Q: The most distinctive residue of this site is a tryptophan, set in a loop of the target beside an arginine. The target is the bacterial UPF0102 protein GH141_04730, and the binder is an antibody Fv with a heavy chain (HC) and a light chain (LC). What does the antibody hold on to around that tryptophan?
Target sequence: MNRKSLGRRGEEIAQRFLKKQGYRILARNFHTRWGELDIVAQDGAEVVFVEVKTRTSSDFVRPEEAVNFKKQDHLRKAAEIWLAKNYSLEPPPCRFDVVAVIIKKDNEPEIEHLRDAFQ
Starting antibody sequences: VH: QVQLQQSGAELMKPGASVKISCKATGYTFTNYIIAWVKQRPGHGLEWIGEIDPSNGDTNYNEKFKGKATFTADTSSNTAYMQLSSLTSEDSAVYYCARHHKFIYVLAYWGQGTTLTVSS VL: DIQMTQTTSSLSASLGDRVTISCRASQDLDILFNWYQQKPDGTVKLLIYYADNLVSGVPSRFSGSGSGTDYSLTISNLEQEDIATYFCQQTLSYPRTFGGGTKLEIK

In silico complex, binder last:
């Protein structure tokens, strides 16, 4: 499975996971010149910007840092643009989450959901 | 109706400290950021920095580090700015203003607090 | 820090005129740019957010334009109440810097 199909599958898995947790999906792959929002979801009264990280068991060995500072900055700008297009100056409360998906050969995907991963 | 009510004018001597308050009404205080802005007579607006009342996180303009200190009291819905080691250059009108955590537009402003520092 | 430059510090115009106030950023802001009005009594209000979005209740004779590094505020059909100082601001990066202001007066 190439990286594009792996990433797409990981996003589909993350979306289904979030729906099962009671989230409503508002947008996927929202592109801006500063960056892309993988999933925008609603968790009750909150809008949640979700970064999806996908890997296979063969990739799992490498611990990776949380979303690095430059990526966080780009995601904040993309989030602001999404909010500007979907709300006026009074959007609901927001947060950033990370969903890590490990795709396994013969088992269900392993999912780690980091709520409020950065601000 | 969102309102930011600031404390009254202050007359201070060089070397003293002063604490300016900004009382918020008409919204959930911990859902929004309070920013502080300085305007000297005949000068433009200067962004001093901001505080997130929900967790006390601050961001200061480097120019004002060591001069300004922000606090917030969630029990009284009041933000404070303390200015230390006052000089004549601190004579200005100081504003508080509110923005959303993810939308950095200063949509609501306090009425301003005039600080005069005289020897 | 991102520098915001309003080259014109003071501007005089007649009632009914069309007035344009300019602001330039030292780097590309996309649209993360706002206009504020400060009345002579010191009251500050947001006029326009994200370059061209007019705040509800602001008269339609106000408009904003621009992107990247160059932005403009236009007042068509100037009225007495428009006497104020106008400030631009960038919100792309900390510190969230303002322009030096343009004081508008009626001849």
């Amino acid at each position: 499975m190439n990286r594009k199909s792996l990433g797409r599958r990981g996003e589909e898995i993350a979306q289904r996971f979030l729906k099962k947790q009671g989230y409503r999906i508002l947008a996927r792959n929202f592109h801006t010149r500063w960056g892309e929002l993988d999933i925008v979801a609603q968790d009750g009264a909150e809008v949640v910007f979700v970064e999806v990280k996908t890997r296979t068991s063969s990739d799992f060995v490498r611990p990776e840092e949380a979303v690095n500072f430059k990526k966080q900055d780009h995601l904040r700008k993309a989030a602001e643009i999404w909010l500007a297009k979907n709300y006026s100056l009074e959007p609901p409360p927001c947060r950033f989450d990370v969903v890590a998906v490990i795709i396994k050969k013969d088992n269900e995907p392993e999912i780690e959901h980091l709520r409020d991963a950065f601000q | 109706q969102v309102q930011l009510q600031q404390s009254g004018a202050e007359l201070m001597k060089p070397g003293a400290s002063v604490k300016i308050s900004c009382k918020a009404t008409g919204y959930t205080f911990t859902n929004y950021i309070i920013a502080w802005v300085k305007q000297r007579p005949g000068h433009g607006l200067e962004w001093i920095g901001e505080i997130d009342p929900s967790n006390g996180d601050t961001n200061y303009n480097e120019k004002f580090k060591g001069k300004a200190t922000f606090t917030a009291d969630t029990s009284s819905n009041t933000a404070y700015m303390q200015l230390s080691s006052l000089t004549s250059e601190d004579s200005a009108v100081y504003y508080c203003a509110r923005h959303h955590k993810f939308i950095y537009v200063l949509a609501y402003w306090g009425q301003g607090t005039t600080l005069t520092v005289s020897s | 820090d991102i520098q915001m430059t309003q080259t014109t510090s003071s501007l005089s115009a007649s009632l009914g005129d069309r007035v344009t106030i300019s602001c330039r950023a030292s780097q590309d802001l996309d649209i993360l740019f706002n206009w504020y009005q400060q009345k002579p009594d010191g009251t500050v209000k947001l006029l326009i957010y994200y370059a061209d979005n007019l705040v509800s209740g602001v008269p339609s004779r106000f408009s904003g334009s621009g992107s990247g590094t160059d932005y403009s505020l236009t007042i068509s059909n100037l009225e007495q109440e428009d006497i104020a100082t106008y400030f631009c601001q960038q919100t792309l990066s900390y510190p969230r810097t303002f322009g030096g202001g343009t004081k508008l007066e009626i001849k």

A: The tryptophan is the target's Trp34, and LC Asp30 and LC Leu92 both pack against it. Next door, LC Asp28 forms a salt bridge with the target's Arg33. Beyond this loop lies a target helix carrying Lys77, Glu80, Leu83 and Ala84, where LC Tyr50 hydrogen-bonds to Glu80. A proline-rich loop, Ser88 to Pro93, faces the heavy chain, and HC Arg98 pairs with its Glu90. HC Phe102 fills a greasy patch made by the target's Phe49, Leu83, Cys94 and Phe96. Numbers run sequentially along each chain. The structures and binding effects described here are computed, not measured: plausible, but only predictions.

Q: Start with CDR-L1. What does LC Leu32Tyr do to the parent sequence?

A: LC Leu32Tyr leaves predicted affinity about where it was, so the parent sequence stays. Leu32 packs on the target's Glu80. Tyr32 reaches more of the helix, packing on Trp34, Lys77, Glu80 and Ile81 and hydrogen-bonding to the backbone of Lys77. The extra contacts bring no predicted gain, and nothing in them says why.

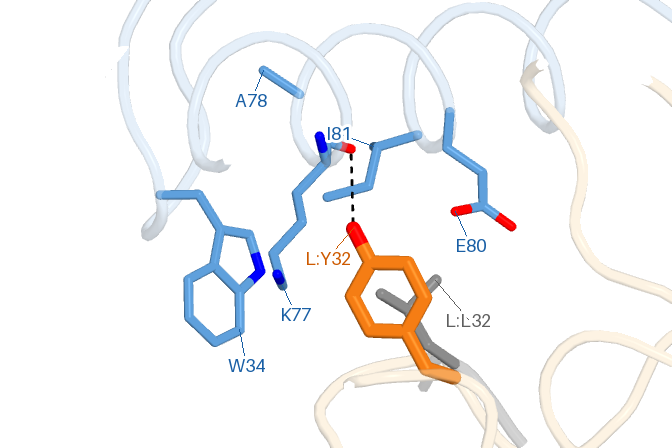
LC Leu32Tyr, with the old side chain in gray, the new one in orange, and the target's Trp34, Lys77, Ala78, Glu80 and Ile81 in blue. These views use one predicted model apiece and draw its polar contacts as dashes; the description keeps to bonds found in a majority of the models.

Q: And the double variant HC Phe102Met + LC Leu92Val?

A: The variant with HC Phe102Met + LC Leu92Val is predicted to bind about as well as the parent sequence, which is kept. Met102 still packs on the target's Leu83, Cys94 and Phe96 but gives up Phe49. Val92 has only a light touch on Trp34 and Lys77, where Leu92 packs firmly. Both new side chains remain hydrophobic, which may be why the pair is tolerated, though the two effects can't be separated.

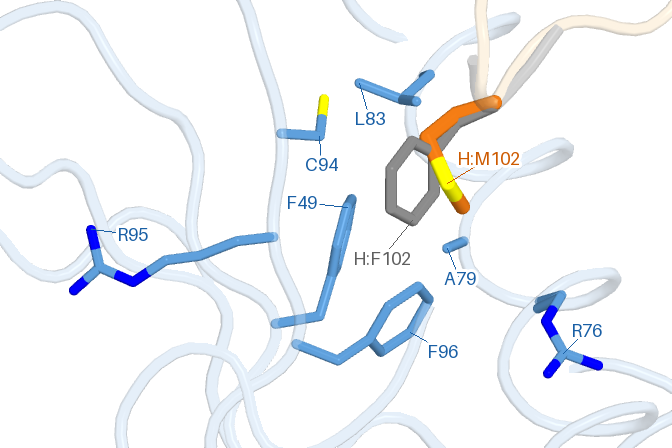
HC Phe102Met, from the variant that also carries LC Leu92Val, beside the target's Phe49, Arg76, Ala79, Leu83, Cys94, Arg95 and Phe96.

Q: Near the end of CDR-H3, what about HC Tyr108Arg?

A: With HC Tyr108Arg, the modelled interaction is neither stronger nor weaker, and the parent sequence stands. Tyr108 only grazes the target's Glu90. Arg108, despite its opposite charge, settles into no lasting contact with the target. Little is held here beforehand, so there is probably little to lose.

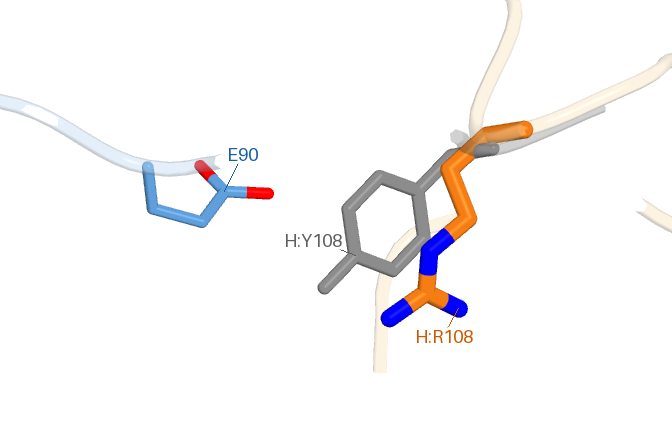
HC Tyr108Arg near the target's Glu90.

Q: In CDR-L3, what does LC Thr91Lys change?

A: LC Thr91Lys is a poorer predicted binder, and it is dropped. Thr91 makes slight contact with the target's Glu80, whereas Lys91 forms a salt bridge with it. At the same time, HC Tyr104 and LC Leu32 both stop packing on Glu80. The new charge pair probably doesn't repay the loss of those neighbours.

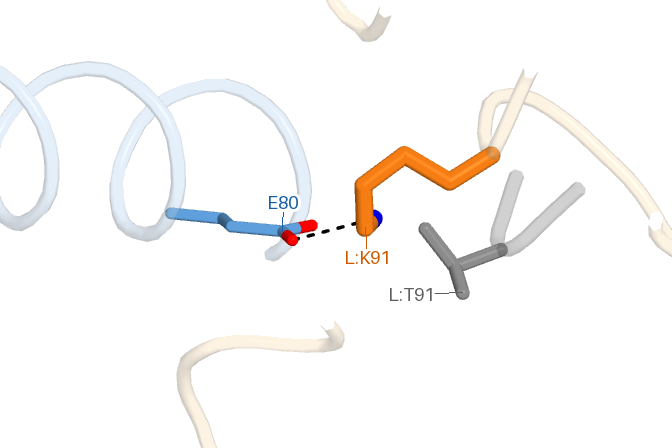
LC Thr91Lys at the target's Glu80.

Q: Back to position 108, now with the opposite charge: HC Tyr108Asp?

A: HC Tyr108Asp gives much the same predicted affinity as the parent sequence, so nothing is carried forward. Asp108 sits close to the target's Glu90, and two negative charges would normally repel each other. The predictions show no clear penalty, which suggests that this edge of the interface has little influence.

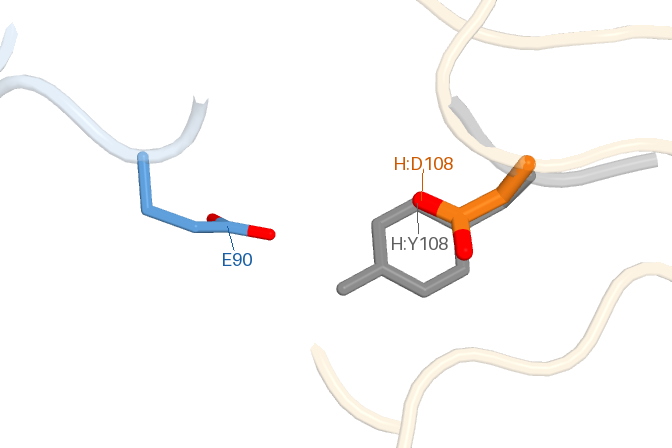
HC Tyr108Asp near the target's Glu90.

Q: What about a framework residue, LC Tyr49Leu?

A: LC Tyr49Leu makes the modelled interaction weaker, and the parent sequence remains. Tyr49 packs on the target's Leu89, while Leu49 only skims Ser88 and Leu89. Contacts fade elsewhere too: HC Tyr32 loses its hydrogen bond to Glu90, HC Phe102 its packing on Leu83, and HC Tyr104 its packing on Glu80. The looser hold on Leu89 may be part of the cause.

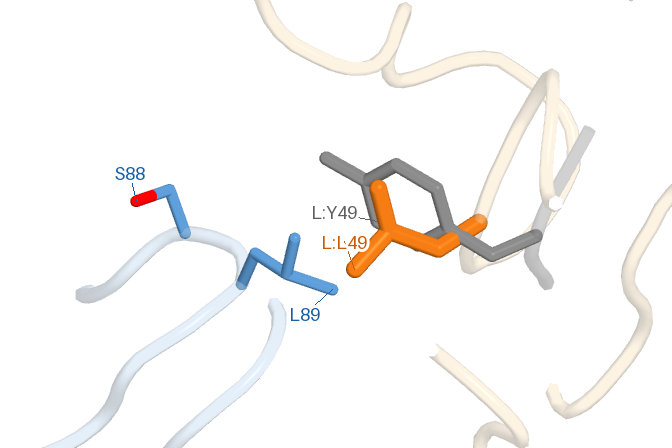
LC Tyr49Leu beside the target's Ser88 and Leu89.

Q: In CDR-L2, what happens with LC Tyr50Glu?

A: LC Tyr50Glu is a much poorer predicted binder and goes no further. Tyr50 hydrogen-bonds to the target's Glu80 and packs on both Glu80 and Ala84. For Glu50 the model gives no reliable placement, so its contacts can't be read. A likely reason for the drop is charge: the mutation puts a second acid where the target already has one.

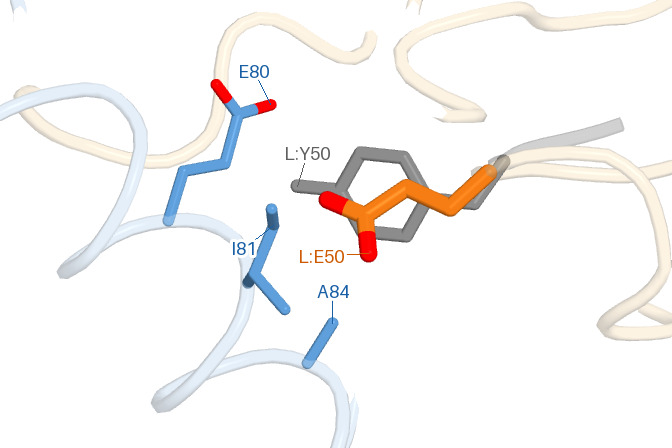
LC Tyr50Glu near the target's Glu80, Ile81 and Ala84.

Q: A few residues along the same loop, what does LC Asn53Lys do?

A: LC Asn53Lys is a better predicted binder, and it joins the parent sequence. The contacts hardly account for this. Asn53 has no lasting contact with the target, and Lys53 merely brushes Ala84. The gain is best taken as a prediction without a visible cause.

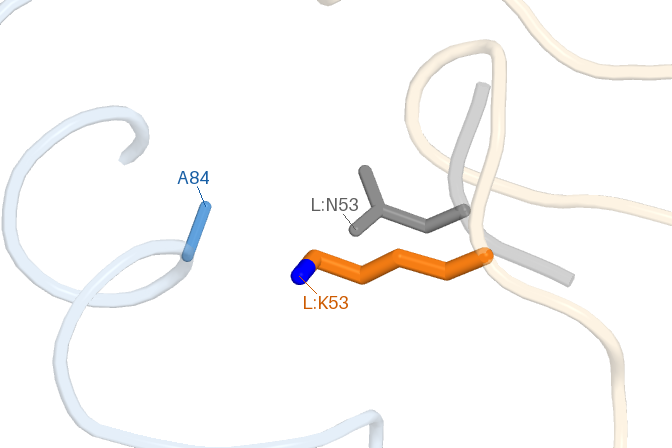
LC Asn53Lys near the target's Ala84.

Q: With Lys53 in place, how does LC Leu92Glu fare?

A: Predicted affinity is lower with LC Leu92Glu, so Leu92 is kept. Leu92 packs on the target's Trp34 and Lys77. Glu92 trades that for a salt bridge with Lys77, plus a hydrogen bond from its own backbone to the same residue. LC Leu32 now packs on Trp34, but HC His100 loses a hydrogen bond to the backbone of Pro92, and HC Phe102 loses Phe49 and Arg95. An acid may suit Lys77, yet it is a poor match for the face of a tryptophan.

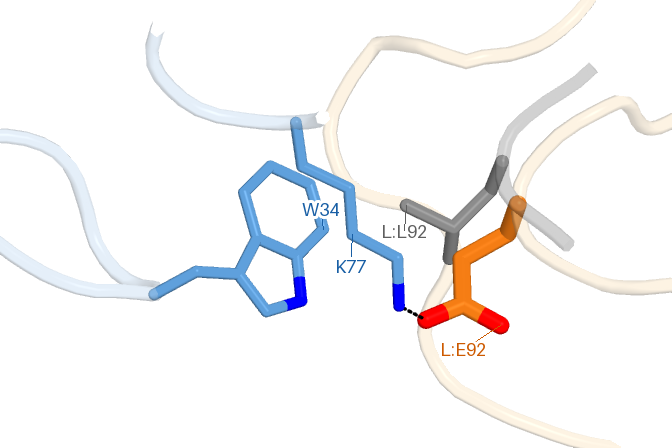
LC Leu92Glu beside the target's Trp34 and Lys77.

Q: Position 32 of the light chain again, this time LC Leu32Gln?

A: LC Leu32Gln is a far poorer predicted binder, and the parent sequence is unchanged. In this parent, Leu32 packs on the target's Glu80 and Ile81; Gln32 has only faint contact with Lys77, Glu80 and Ile81. LC Val55 gains packing on Leu89, but HC Phe102 loses Phe49 and Arg95, and the backbone hydrogen bond from HC Tyr104 to Glu80 disappears. The polar side chain probably can't replace leucine's greasy contact, a reading that also fits the tolerated Tyr32.

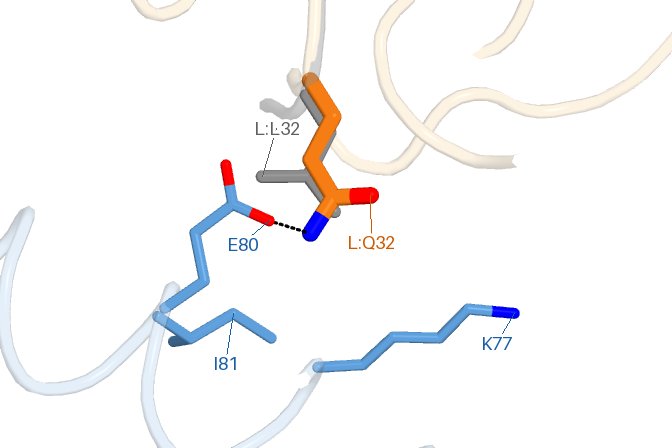
LC Leu32Gln near the target's Lys77, Glu80 and Ile81.

Q: In the middle of CDR-H3, what about HC Ile103Gln?

A: HC Ile103Gln makes the modelled interaction stronger and is carried forward. Ile103 packs on the target's Leu83 and Pro91. Gln103 still packs on Pro91, adds Leu89, and its side chain hydrogen-bonds to the backbone of Ser88 and Glu90. Around it, HC Ala107 gains packing on Leu89, LC Tyr49 on Ser88 and LC Leu32 on Trp34, while HC Phe102 gives up Leu83. The gain plausibly comes from a polar side chain meeting exposed backbone in the proline-rich loop.

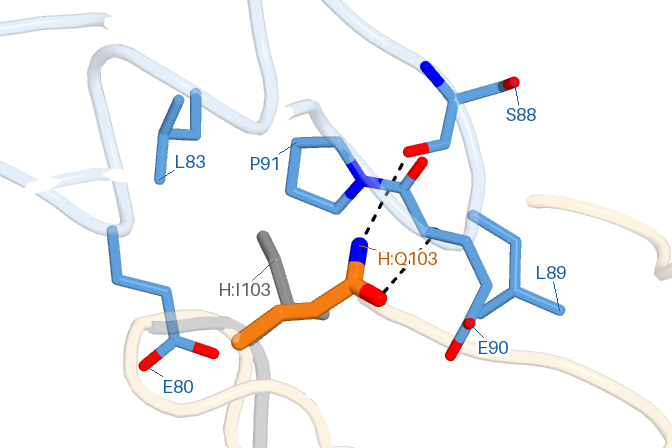
HC Ile103Gln among the target's Glu80, Leu83, Ser88, Leu89, Glu90 and Pro91.

Q: Now a pair, HC Tyr104Ile + LC Leu32Phe?

A: Together, HC Tyr104Ile + LC Leu32Phe give a better predicted binder, and both mutations enter the parent sequence. Ile104 drops the tyrosine's packing on the target's Glu80 but keeps the backbone hydrogen bond to it. Phe32 packs on Lys77, Glu80 and Ile81, where Leu32 packs on Trp34, Glu80 and Ile81. HC Phe102 regains Leu83, and LC Asp30 gains a hydrogen bond to Trp34. The added hydrophobic surface may help, but neither mutation can be credited alone.

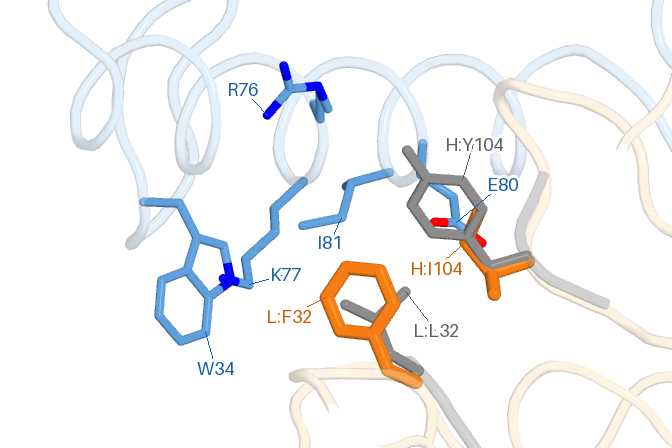
HC Tyr104Ile + LC Leu32Phe, with the target's Trp34, Arg76, Lys77, Glu80 and Ile81.

Q: Out in CDR-H2, what does HC Asp52Tyr do?

A: HC Asp52Tyr produces no real shift in predicted affinity, so Asp52 stays. Asp52 has no lasting contact with the target, and Tyr52 just touches Gln119. HC Lys101 gains a hydrogen bond to Gln119 and HC Phe102 packs on Arg76. Against that, HC His100 loses a hydrogen bond to the backbone of Pro91, and HC Phe102 loses Leu83 and Arg95. Gains and losses may simply offset each other.

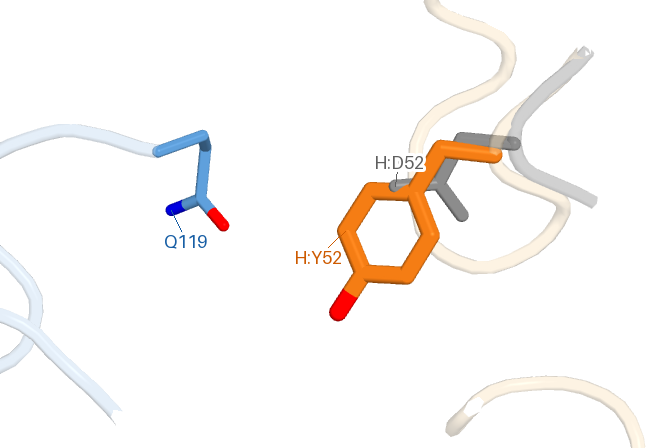
HC Asp52Tyr near the target's Gln119.

Q: And the framework position once more, as LC Tyr49Ile?

A: LC Tyr49Ile is predicted to bind about as well as the parent sequence, which keeps its tyrosine. Here Tyr49 packs on the target's Ser88 and Leu89 and hydrogen-bonds to the backbone of Leu89. Ile49 keeps only the packing on Leu89. LC Asp30 also loses its packing on Trp34, and LC Val55 its packing on Leu89. Retaining a firm hydrophobic hold on Leu89 may be enough, which would fit the poorer result with Leu49, although that variant has a different parent.

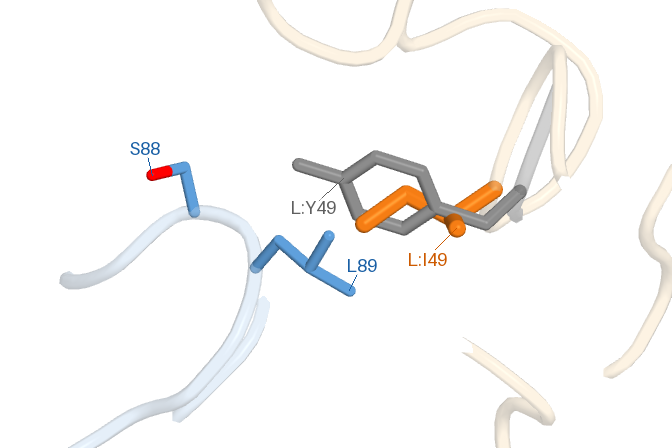
LC Tyr49Ile beside the target's Ser88 and Leu89.

Q: Which sequence comes out on top?

A: The best predicted binder carries LC Asn53Lys, HC Ile103Gln, HC Tyr104Ile and LC Leu32Phe, and its predicted affinity is far higher than that of the starting antibody.
Final antibody sequences: VH: QVQLQQSGAELMKPGASVKISCKATGYTFTNYIIAWVKQRPGHGLEWIGEIDPSNGDTNYNEKFKGKATFTADTSSNTAYMQLSSLTSEDSAVYYCARHHKFQIVLAYWGQGTTLTVSS VL: DIQMTQTTSSLSASLGDRVTISCRASQDLDIFFNWYQQKPDGTVKLLIYYADKLVSGVPSRFSGSGSGTDYSLTISNLEQEDIATYFCQQTLSYPRTFGGGTKLEIK

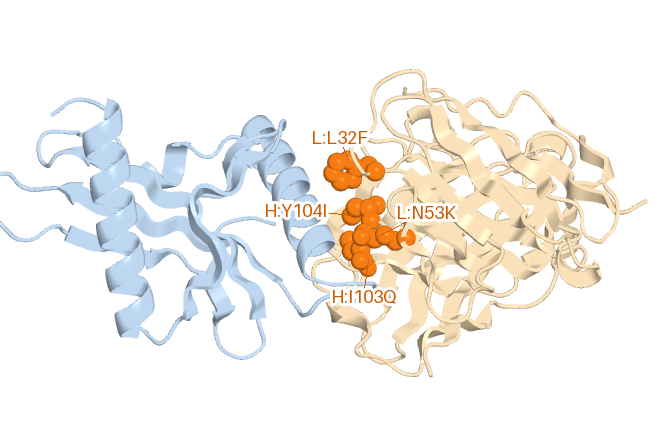
The whole final complex, with the target in pale blue, the antibody in pale orange, and the side chains that differ from the start as orange spheres.

Q: So what does this target want from a binder?

A: The predictions favor a hydrophobic side chain at LC 32, against the target helix around Glu80 and Ile81. Leucine and tyrosine score alike there, phenylalanine belongs to the best design but arrives with a partner, and glutamine is to be avoided. LC 92 also favors a hydrophobic residue over an acid, beside Trp34 and Lys77. At LC 50, tyrosine suits Glu80 and a glutamate does not. A lysine at LC 91 is disfavored even though it pairs with Glu80: a new salt bridge is no guarantee of a better predicted binder.

On the heavy chain, glutamine at 103 is favored, where it can bond to the backbone of the proline-rich loop. Phe102 anchors the greasy patch, though methionine is tolerated in a paired variant. Isoleucine at 104 is acceptable alongside LC Phe32. LC 49 should keep its grip on Leu89, with tyrosine or isoleucine preferred to leucine. LC Lys53 is favored for reasons the contacts don't show, while HC 52 and HC 108 look permissive in the changes tried. The charge pairs of HC Arg98 with Glu90 and LC Asp28 with Arg33 persist in the final model; they are sensible to keep, but no variant tests them.